The target is a rhodanese domain-containing protein from Lactobacillales.

Target sequence: MDRAAHGGCTWRDGVICITDSYAVTPHFNNGYAGIVAADPYYYATIESNSGSGVQVVYGNWTSRFSGSTVYQIGVKKTSIRDDQKVAYWAARQIGKPYNYEFFNINTRSKFYCSQLVWAGYKDVTGVDIGTWDWGSAIHPFELLKSRETILIYRSKSVWY

Starting minibinder sequence: MEEEEEFKEAYKQLKKNLKKAKKMAKKNPKKRKKVIQFFAFAASNLAENGQYELFDKMIKLIQ

This is the structural model for those sequences.
Amino acid sequence: MDRAAHGGCTWRDGVICITDSYAVTPHFNNGYAGIVAADPYYYATIESNSGSGVQVVYGNWTSRFSGSTVYQIGVKKTSIRDDQKVAYWAARQIGKPYNYEFFNINTRSKFYCSQLVWAGYKDVTGVDIGTWDWGSAIHPFELLKSRETILIYRSKSVWY
Amino acid sequence: MEEEEEFKEAYKQLKKNLKKAKKMAKKNPKKRKKVIQFFAFAASNLAENGQYELFDKMIKLIQ
């Protein structure tokens, strides 16, 4: 359990989870993103990870990514019900492969991590939460820095 | 093999887009930093799939 976390990690349907991680070089961070799942998946997120594609993954992100900061964000313009609909949409993508065409964010036959999150909110709610810096590519940190999103939760590792 | 060919194709697309992105960001330091950040993110996915030679090549091109 991460004792340094501000507030509780939330499991509200459709909340966006983002983690930073150290980049493979000292000058870059590698990020990751996912969506808190709705029923019937409890204490889980819908994620697309390279090698696996879209899947449900159980477990608290602060435990899974204990060496990194975990952020949870919401979308300012969406309701709780909208967020839940995004979570249901994300679950319908389970089984689709990972998208290595990082500049093809309009496909819905495959997803990379931040694309999945972006596409869910765009398709379900019409809100574009993070494409403007690159137009046709979405980094996980663009979601965190977007004017359309708001911070709900941030973990803090005291030990490392 | 389709998987190995998929990673080679992904690398080719990354390389092509990196050249284009560097051109577009040439005179803007903020855009250049974001180019480097995104392509490092993409390259790490090659390493996660055991494509270390392609990863090393991409990292050298980024720098």
């Amino acid at each position: 359990m991460d004792r340094a976390a501000h507030g509780g990690c939330t499991w509200r349907d459709g909340v966006i989870c983002i983690t930073d991680s150290y980049a493979v070089t000292p000058h870059f961070n590698n990020g990751y993103a996912g969506i808190v799942a709705a029923d019937p998946y409890y204490y889980a997120t819908i994620e697309s990870n390279s090698g696996s594609g879209v899947q449900v993954v159980y477990g608290n992100w602060t435990s899974r990514f204990s060496g990194s900061t975990v952020y949870q964000i919401g979308v300012k313009k969406t309701s709780i019900r909208d967020d839940q609909k995004v979570a249901y949409w994300a679950a319908r993508q389970i089984g689709k492969p990972y998208n290595y065409e990082f500049f093809n964010i309009n496909t819905r036959s495959k997803f990379y991590c931040s694309q999945l999150v972006w596409a869910g909110y765009k398709d379900v709610t019409g809100v574009d939460i993070g494409t403007w810096d690159w137009g046709s590519a979405i980094h996980p940190f663009e979601l965190l820095k977007s004017r359309e999103t708001i911070l709900i939760y941030r973990s803090k590792s005291v030990w490392y | 093999m389709e998987e190995e060919e998929e990673f080679k194709e992904a690398y080719k697309q990354l390389k092509k887009n990196l050249k284009k992105a560097k051109k577009m960001a040439k005179k803007n330091p903020k855009k250049r930093k974001k180019v480097i950040q995104f392509f490092a993110f993409a390259a790490s996915n090659l390493a996660e799939n055991g494509q270390y030679e392609l990863f090393d090549k991409m990292i050298k091109l980024i720098q």

All structures and binding changes described here were predicted by computer, not measured in the lab.

## Mutant 1

The binder received arginine in place of Leu14, aspartate in place of Asn17, alanine in place of Lys31 and glutamine in place of Phe41. The predicted verdict was a loss, with no reliable docking arrangement. Phe41, on the binder's second helix, had nestled among the target's Phe102, Tyr112, Cys113, His139 and Pro140, while Leu14 and Asn17 had met target Phe102 and Phe103. Polar or charged replacements probably suited these ring-rich surfaces poorly, though no single swap could be blamed.

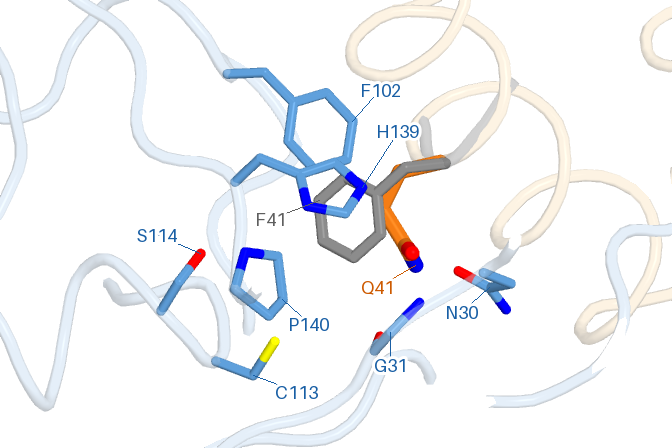
Glutamine in place of Phe41, overlaid on the earlier pose near target Phe102, Cys113 and His139, with the old side chain gray, the new one orange and target residues blue. Dashes in these pictures mark polar contacts in a single prediction; only those that persist from model to model count as bonds in the text.

## Mutant 2

With methionine in place of Phe38, leucine in place of Ala40 and tyrosine in place of Phe41, the binder was predicted to be impaired. Its position on the target again became uncertain. Phe38 had lain against target Phe102, Phe103, Ala137 and His139, and Ala40 against Phe28. The added hydroxyl at binder position 41 may have crowded that site, but the starting design stayed best without a clear culprit.

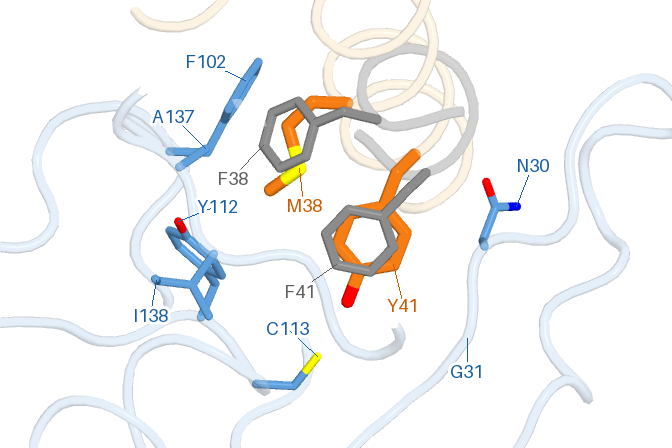
Tyrosine in place of Phe41 and methionine in place of Phe38, near target Phe102, Tyr112 and Ala137.

## Mutant 3

Lysine in place of Ile36 and valine in place of Asn45 improved computed affinity over the starting design, and both were kept. Asn45 had hydrogen-bonded to target Ser50 and Tyr98, whereas valine rested against Tyr98, Tyr100 and Phe102. This aromatic cluster plausibly preferred a nonpolar partner. Lys36 gave up isoleucine's contact with target Phe28 and found no lasting replacement.

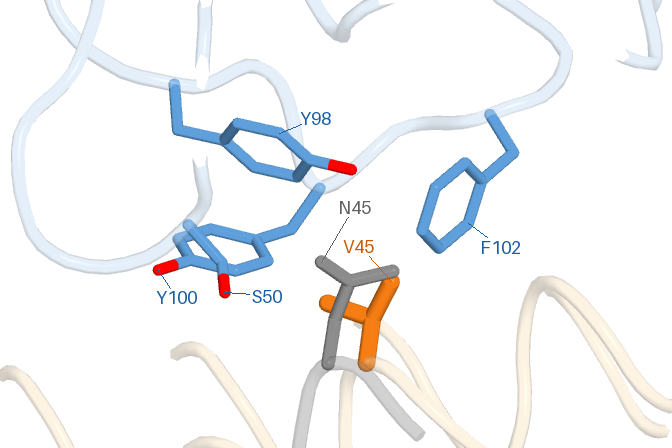
Valine in place of Asn45, with target Ser50, Tyr98, Tyr100 and Phe102.

## Mutant 4

Once it had tyrosine in place of Phe7 and glutamine in place of Glu48, the binder was expected to grip more tightly than the best design so far. Both swaps were carried forward. Tyr7, on the first helix, kept leaning on target Tyr100. Gln48 only grazed target Val24 and Ser50, dropping glutamate's hydrogen bond to the latter, and binder Asn49 lost its bond to Tyr100. The contacts did not explain the gain.

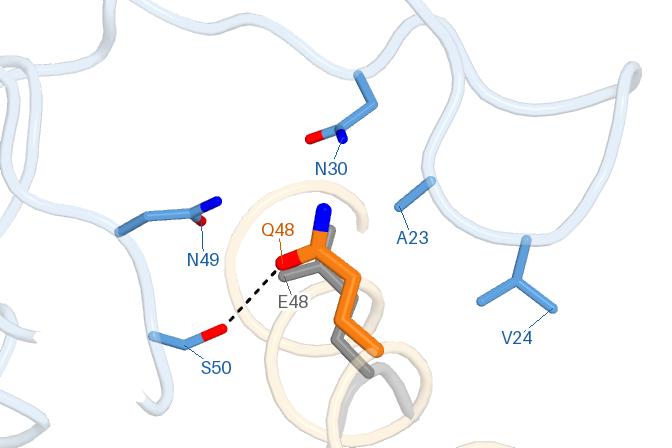
Glutamine in place of Glu48, with target Val24, Asn30, Asn49 and Ser50.

## Mutant 5

The only swap was aspartate in place of the binder's Asn49. The mutant was predicted to bind better and became the best design so far. Asparagine had hydrogen-bonded to target Ser50; aspartate bonded to both Ser50 and Tyr100, and neighboring Gln48 gained a bond to the target's own Asn49. A short carboxylate seemed well suited to accepting hydrogen bonds here.

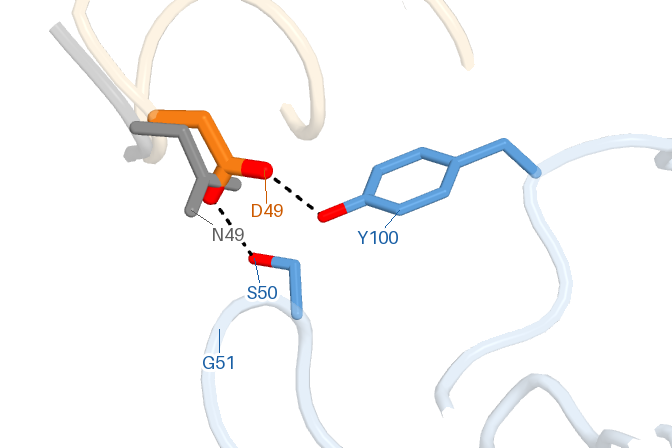
Aspartate in place of binder Asn49, with target Ser50, Gly51 and Tyr100.

## Mutant 6

This mutant carried aspartate in place of Asn17, arginine in place of Lys34, glutamate in place of Ser44 and tyrosine in place of Phe55. The computed verdict was a loss, so none was kept. Ser44's hydrogen bond to target Asn30 disappeared, as did Lys34's salt bridge to Asp133. Tyr55, on the third helix, traded target Phe28 for a hydrogen bond to His27, while Asp17 set a charge against Phe103. Several changes could have shared the cost.

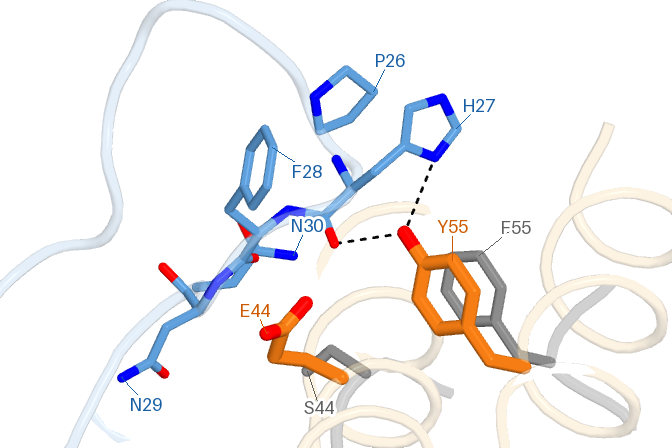
Glutamate in place of Ser44 and tyrosine in place of Phe55, near target His27, Phe28 and Asn30.

## Mutant 7

Glutamine in place of Leu14 and valine in place of Gln37 gave a binder predicted to be severely impaired, and both were dropped. Gln14 still met target Phe102, and Val37 settled against His139, which glutamine had only brushed. The contacts alone did not explain so large a drop, although an amide was probably a poorer partner than leucine for the Phe102 ring.

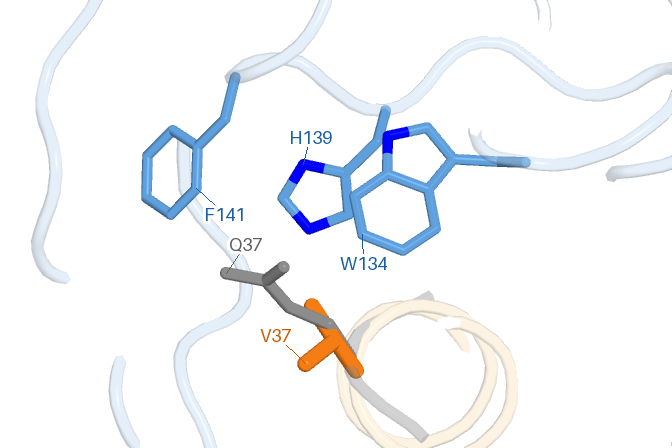
Valine in place of Gln37, with target Trp134, His139 and Phe141.

## Mutant 8

With glutamine in place of Asp49 and leucine in place of Phe55, modelled affinity fell far below that of the best design so far. The rejected mutant had no dependable pose. Longer, uncharged glutamine may have failed to reproduce aspartate's bonds to target Ser50 and Tyr100, and leucine removed the ring that had faced target Phe28.

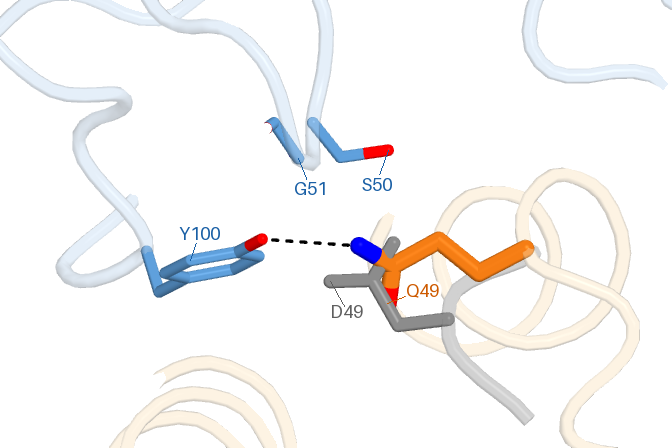
Glutamine in place of Asp49, with target Ser50, Gly51 and Tyr100.

## Mutant 9

Given phenylalanine in place of Glu6, serine in place of Ala42 and tyrosine in place of Ser44, the binder was expected to grip far more loosely. It could not be placed with confidence and was set aside. The original residues had touched target Tyr100, Phe102 and Asn30, respectively. Tyrosine may have been too bulky beside Asn30, or serine too polar beside Phe102.

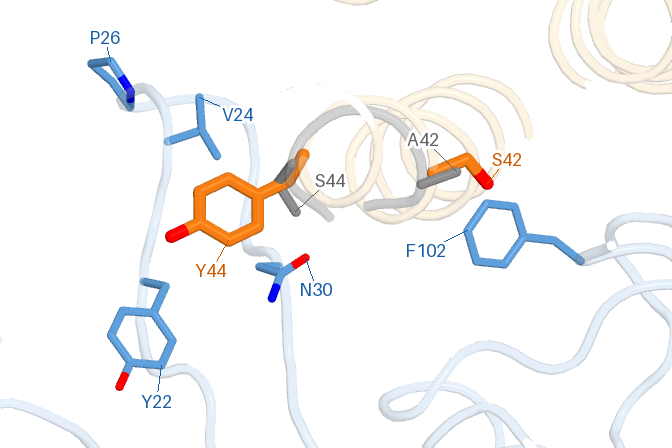
Tyrosine in place of Ser44 and serine in place of Ala42, near target Val24, Asn30 and Phe102.

## Mutant 10

The swaps were tyrosine in place of Phe38 and asparagine in place of Ala47. This mutant was predicted to bind much worse and was discarded. Tyr38 gained a hydrogen bond to target Glu142 but left Phe102 and Phe103, and binder Phe41 also lost Phe102. The new bond apparently did not repay the lost nonpolar packing. Asn47 had no consistent partner, so its share was unclear.

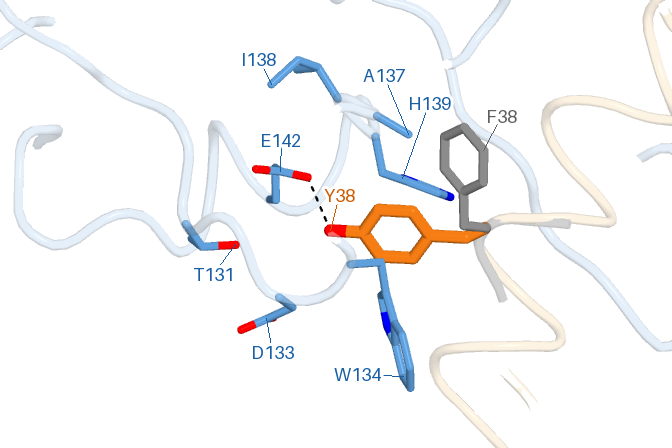
Tyrosine in place of Phe38, with target Trp134, Ala137, His139 and Glu142.

## Mutant 11

For leucine in place of Ala40 and serine in place of Val45, the predicted verdict was a loss, and neither was retained. Leu40 still met target Phe28. Ser45 hydrogen-bonded to target Ser50 and Tyr98 but left Tyr100, while binder Asp49 lost its bond to Ser50. As with the original asparagine, polarity at position 45 seemed less useful than valine's packing, though neither comparison isolated it.

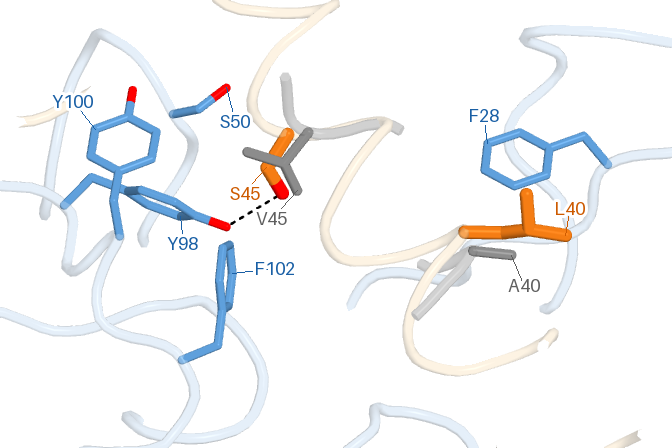
Serine in place of Val45 and leucine in place of Ala40, with target Phe28, Ser50, Tyr98 and Tyr100.

## Mutant 12

Valine in place of Phe38, made alone, yielded a binder computed to be greatly impaired, so phenylalanine stayed. Valine retained target Phe103 and Ala137 but lost Phe102, Trp134 and His139. Although hydrophobic, it was probably too short to fill this site.

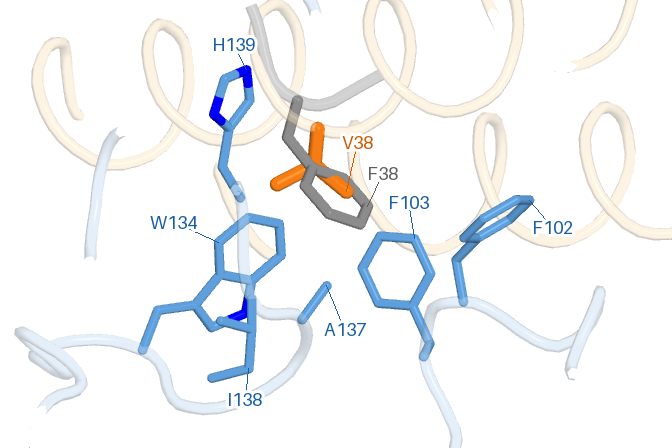
Valine in place of Phe38, with target Phe102, Phe103, Trp134, Ala137 and His139.

## Mutant 13

Methionine in place of Glu3, isoleucine in place of Glu6 and leucine in place of Phe38 raised predicted affinity above that of the best design so far. All were kept. Met3 made a new contact with target Tyr100, and Ile6 offered that ring a nonpolar neighbor instead of an acid. Binder positions 14 and 38 both lost target Phe102, but leucine, unlike valine, still reached Trp134 and His139. Leu38 may therefore have been merely tolerated, with the gain coming from the first helix.

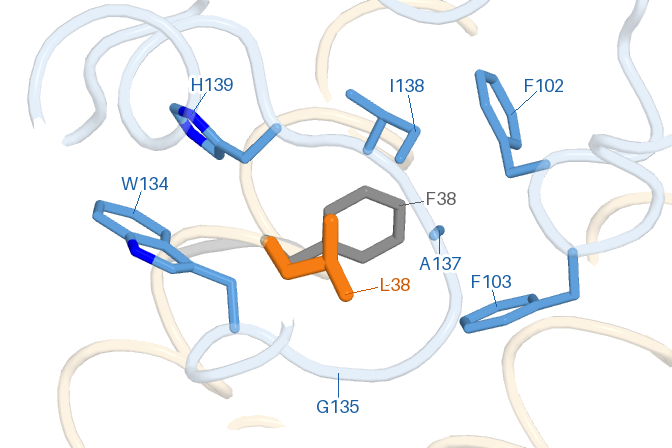
Leucine in place of Phe38, with target Phe103, Trp134, Ala137 and His139.

## Mutant 14

Once it had arginine in place of Leu38 and isoleucine in place of Ala47, the binder was expected to hold on far more weakly. No trustworthy pose emerged, and the mutant was dropped. Ala47 had lacked a regular partner, so the likelier cause was a long, charged side chain forced among target Phe103, Trp134 and Ala137.

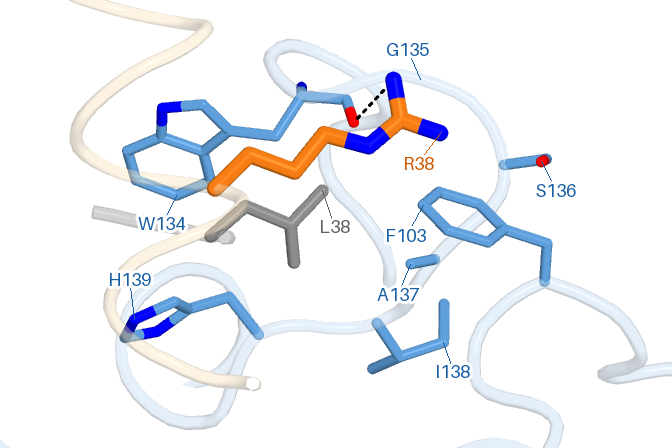
Arginine in place of Leu38, with target Phe103, Trp134, Ala137 and His139.

## Mutant 15

This mutant combined serine in place of Lys16, arginine in place of Lys34, glutamate in place of Gln37 and leucine in place of Ala42. It was predicted to bind better and became the best design so far. Leu42 extended alanine's contact with target Phe102 to Phe103, and binder Leu14 regained Phe102, although Leu38 and Phe41 shed some packing. Arg34 lost the salt bridge to target Asp133, Glu37 lost a backbone hydrogen bond to His139, and Ser16 stayed clear of the target. Fuller coverage of the target's paired phenylalanines was a plausible but unisolated explanation.

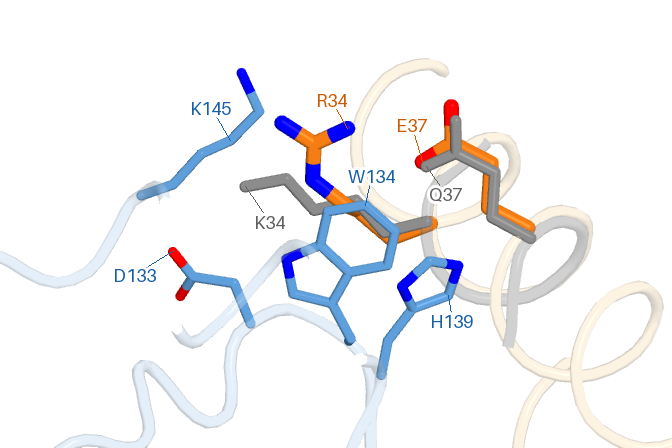
Glutamate in place of Gln37 and arginine in place of Lys34, with target Asp133, Trp134 and His139.

## Mutant 16

With serine in place of Gln13 and glutamate in place of Lys57, the predicted verdict was neutral, and the best design so far stood. Binder position 13 only skimmed target Phe103 either way, and position 57 stayed out of the interface, which probably explained the indifference.

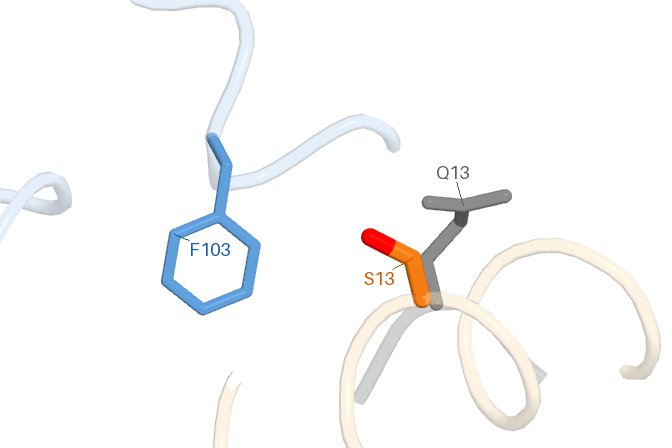
Serine in place of Gln13, beside target Phe103.

## What the predictions favored

Mutant 15 was the overall best, with a confidently modelled interface and predicted binding far better than the starting design's.

Final sequence: MEMEEIYKEAYKQLKSNLKKAKKMAKKNPKKRKRVKELFAFLASVLAQDGQYELFDKMIKLIQ

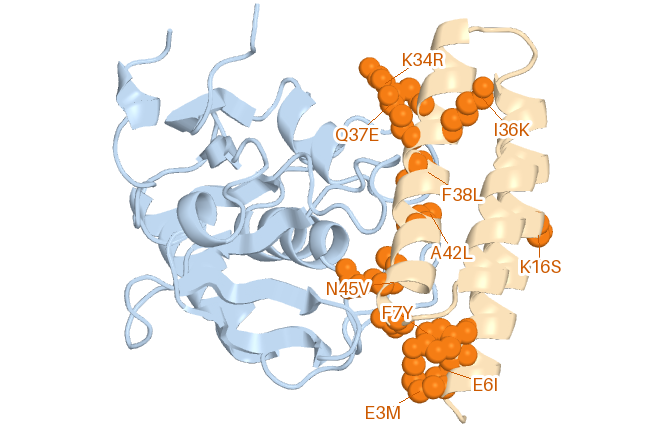
The final complex, with the target pale blue, the binder pale orange and side chains that differ from the start as orange spheres.

The predictions favored nonpolar coverage of the target's aromatic loop residues. Binder Met3, Ile6 and Tyr7 gathered around Tyr100, Val45 met Tyr98, Tyr100 and Phe102, and Leu14 and Leu42 covered Phe102 and Phe103. Binder position 38 suited leucine or phenylalanine, large enough to reach target Trp134 and His139. Phe41 remained against target Cys113, His139 and Pro140, and Phe55 against Phe28, though neither was tested alone.

The favored polar contacts came from short binder side chains: Asp49 bonding to target Ser50 and Tyr100, and Ser44 to Asn30. The salt bridge to target Asp133 appeared dispensable.

The clearest thing to avoid was shrinking binder position 38 to valine. On evidence from combined swaps, the predictions also disfavored polar or charged replacements at binder positions 14, 38, 41 and 45, bulk at 44, and new hydrogen bonds bought at the expense of packing against the target's rings.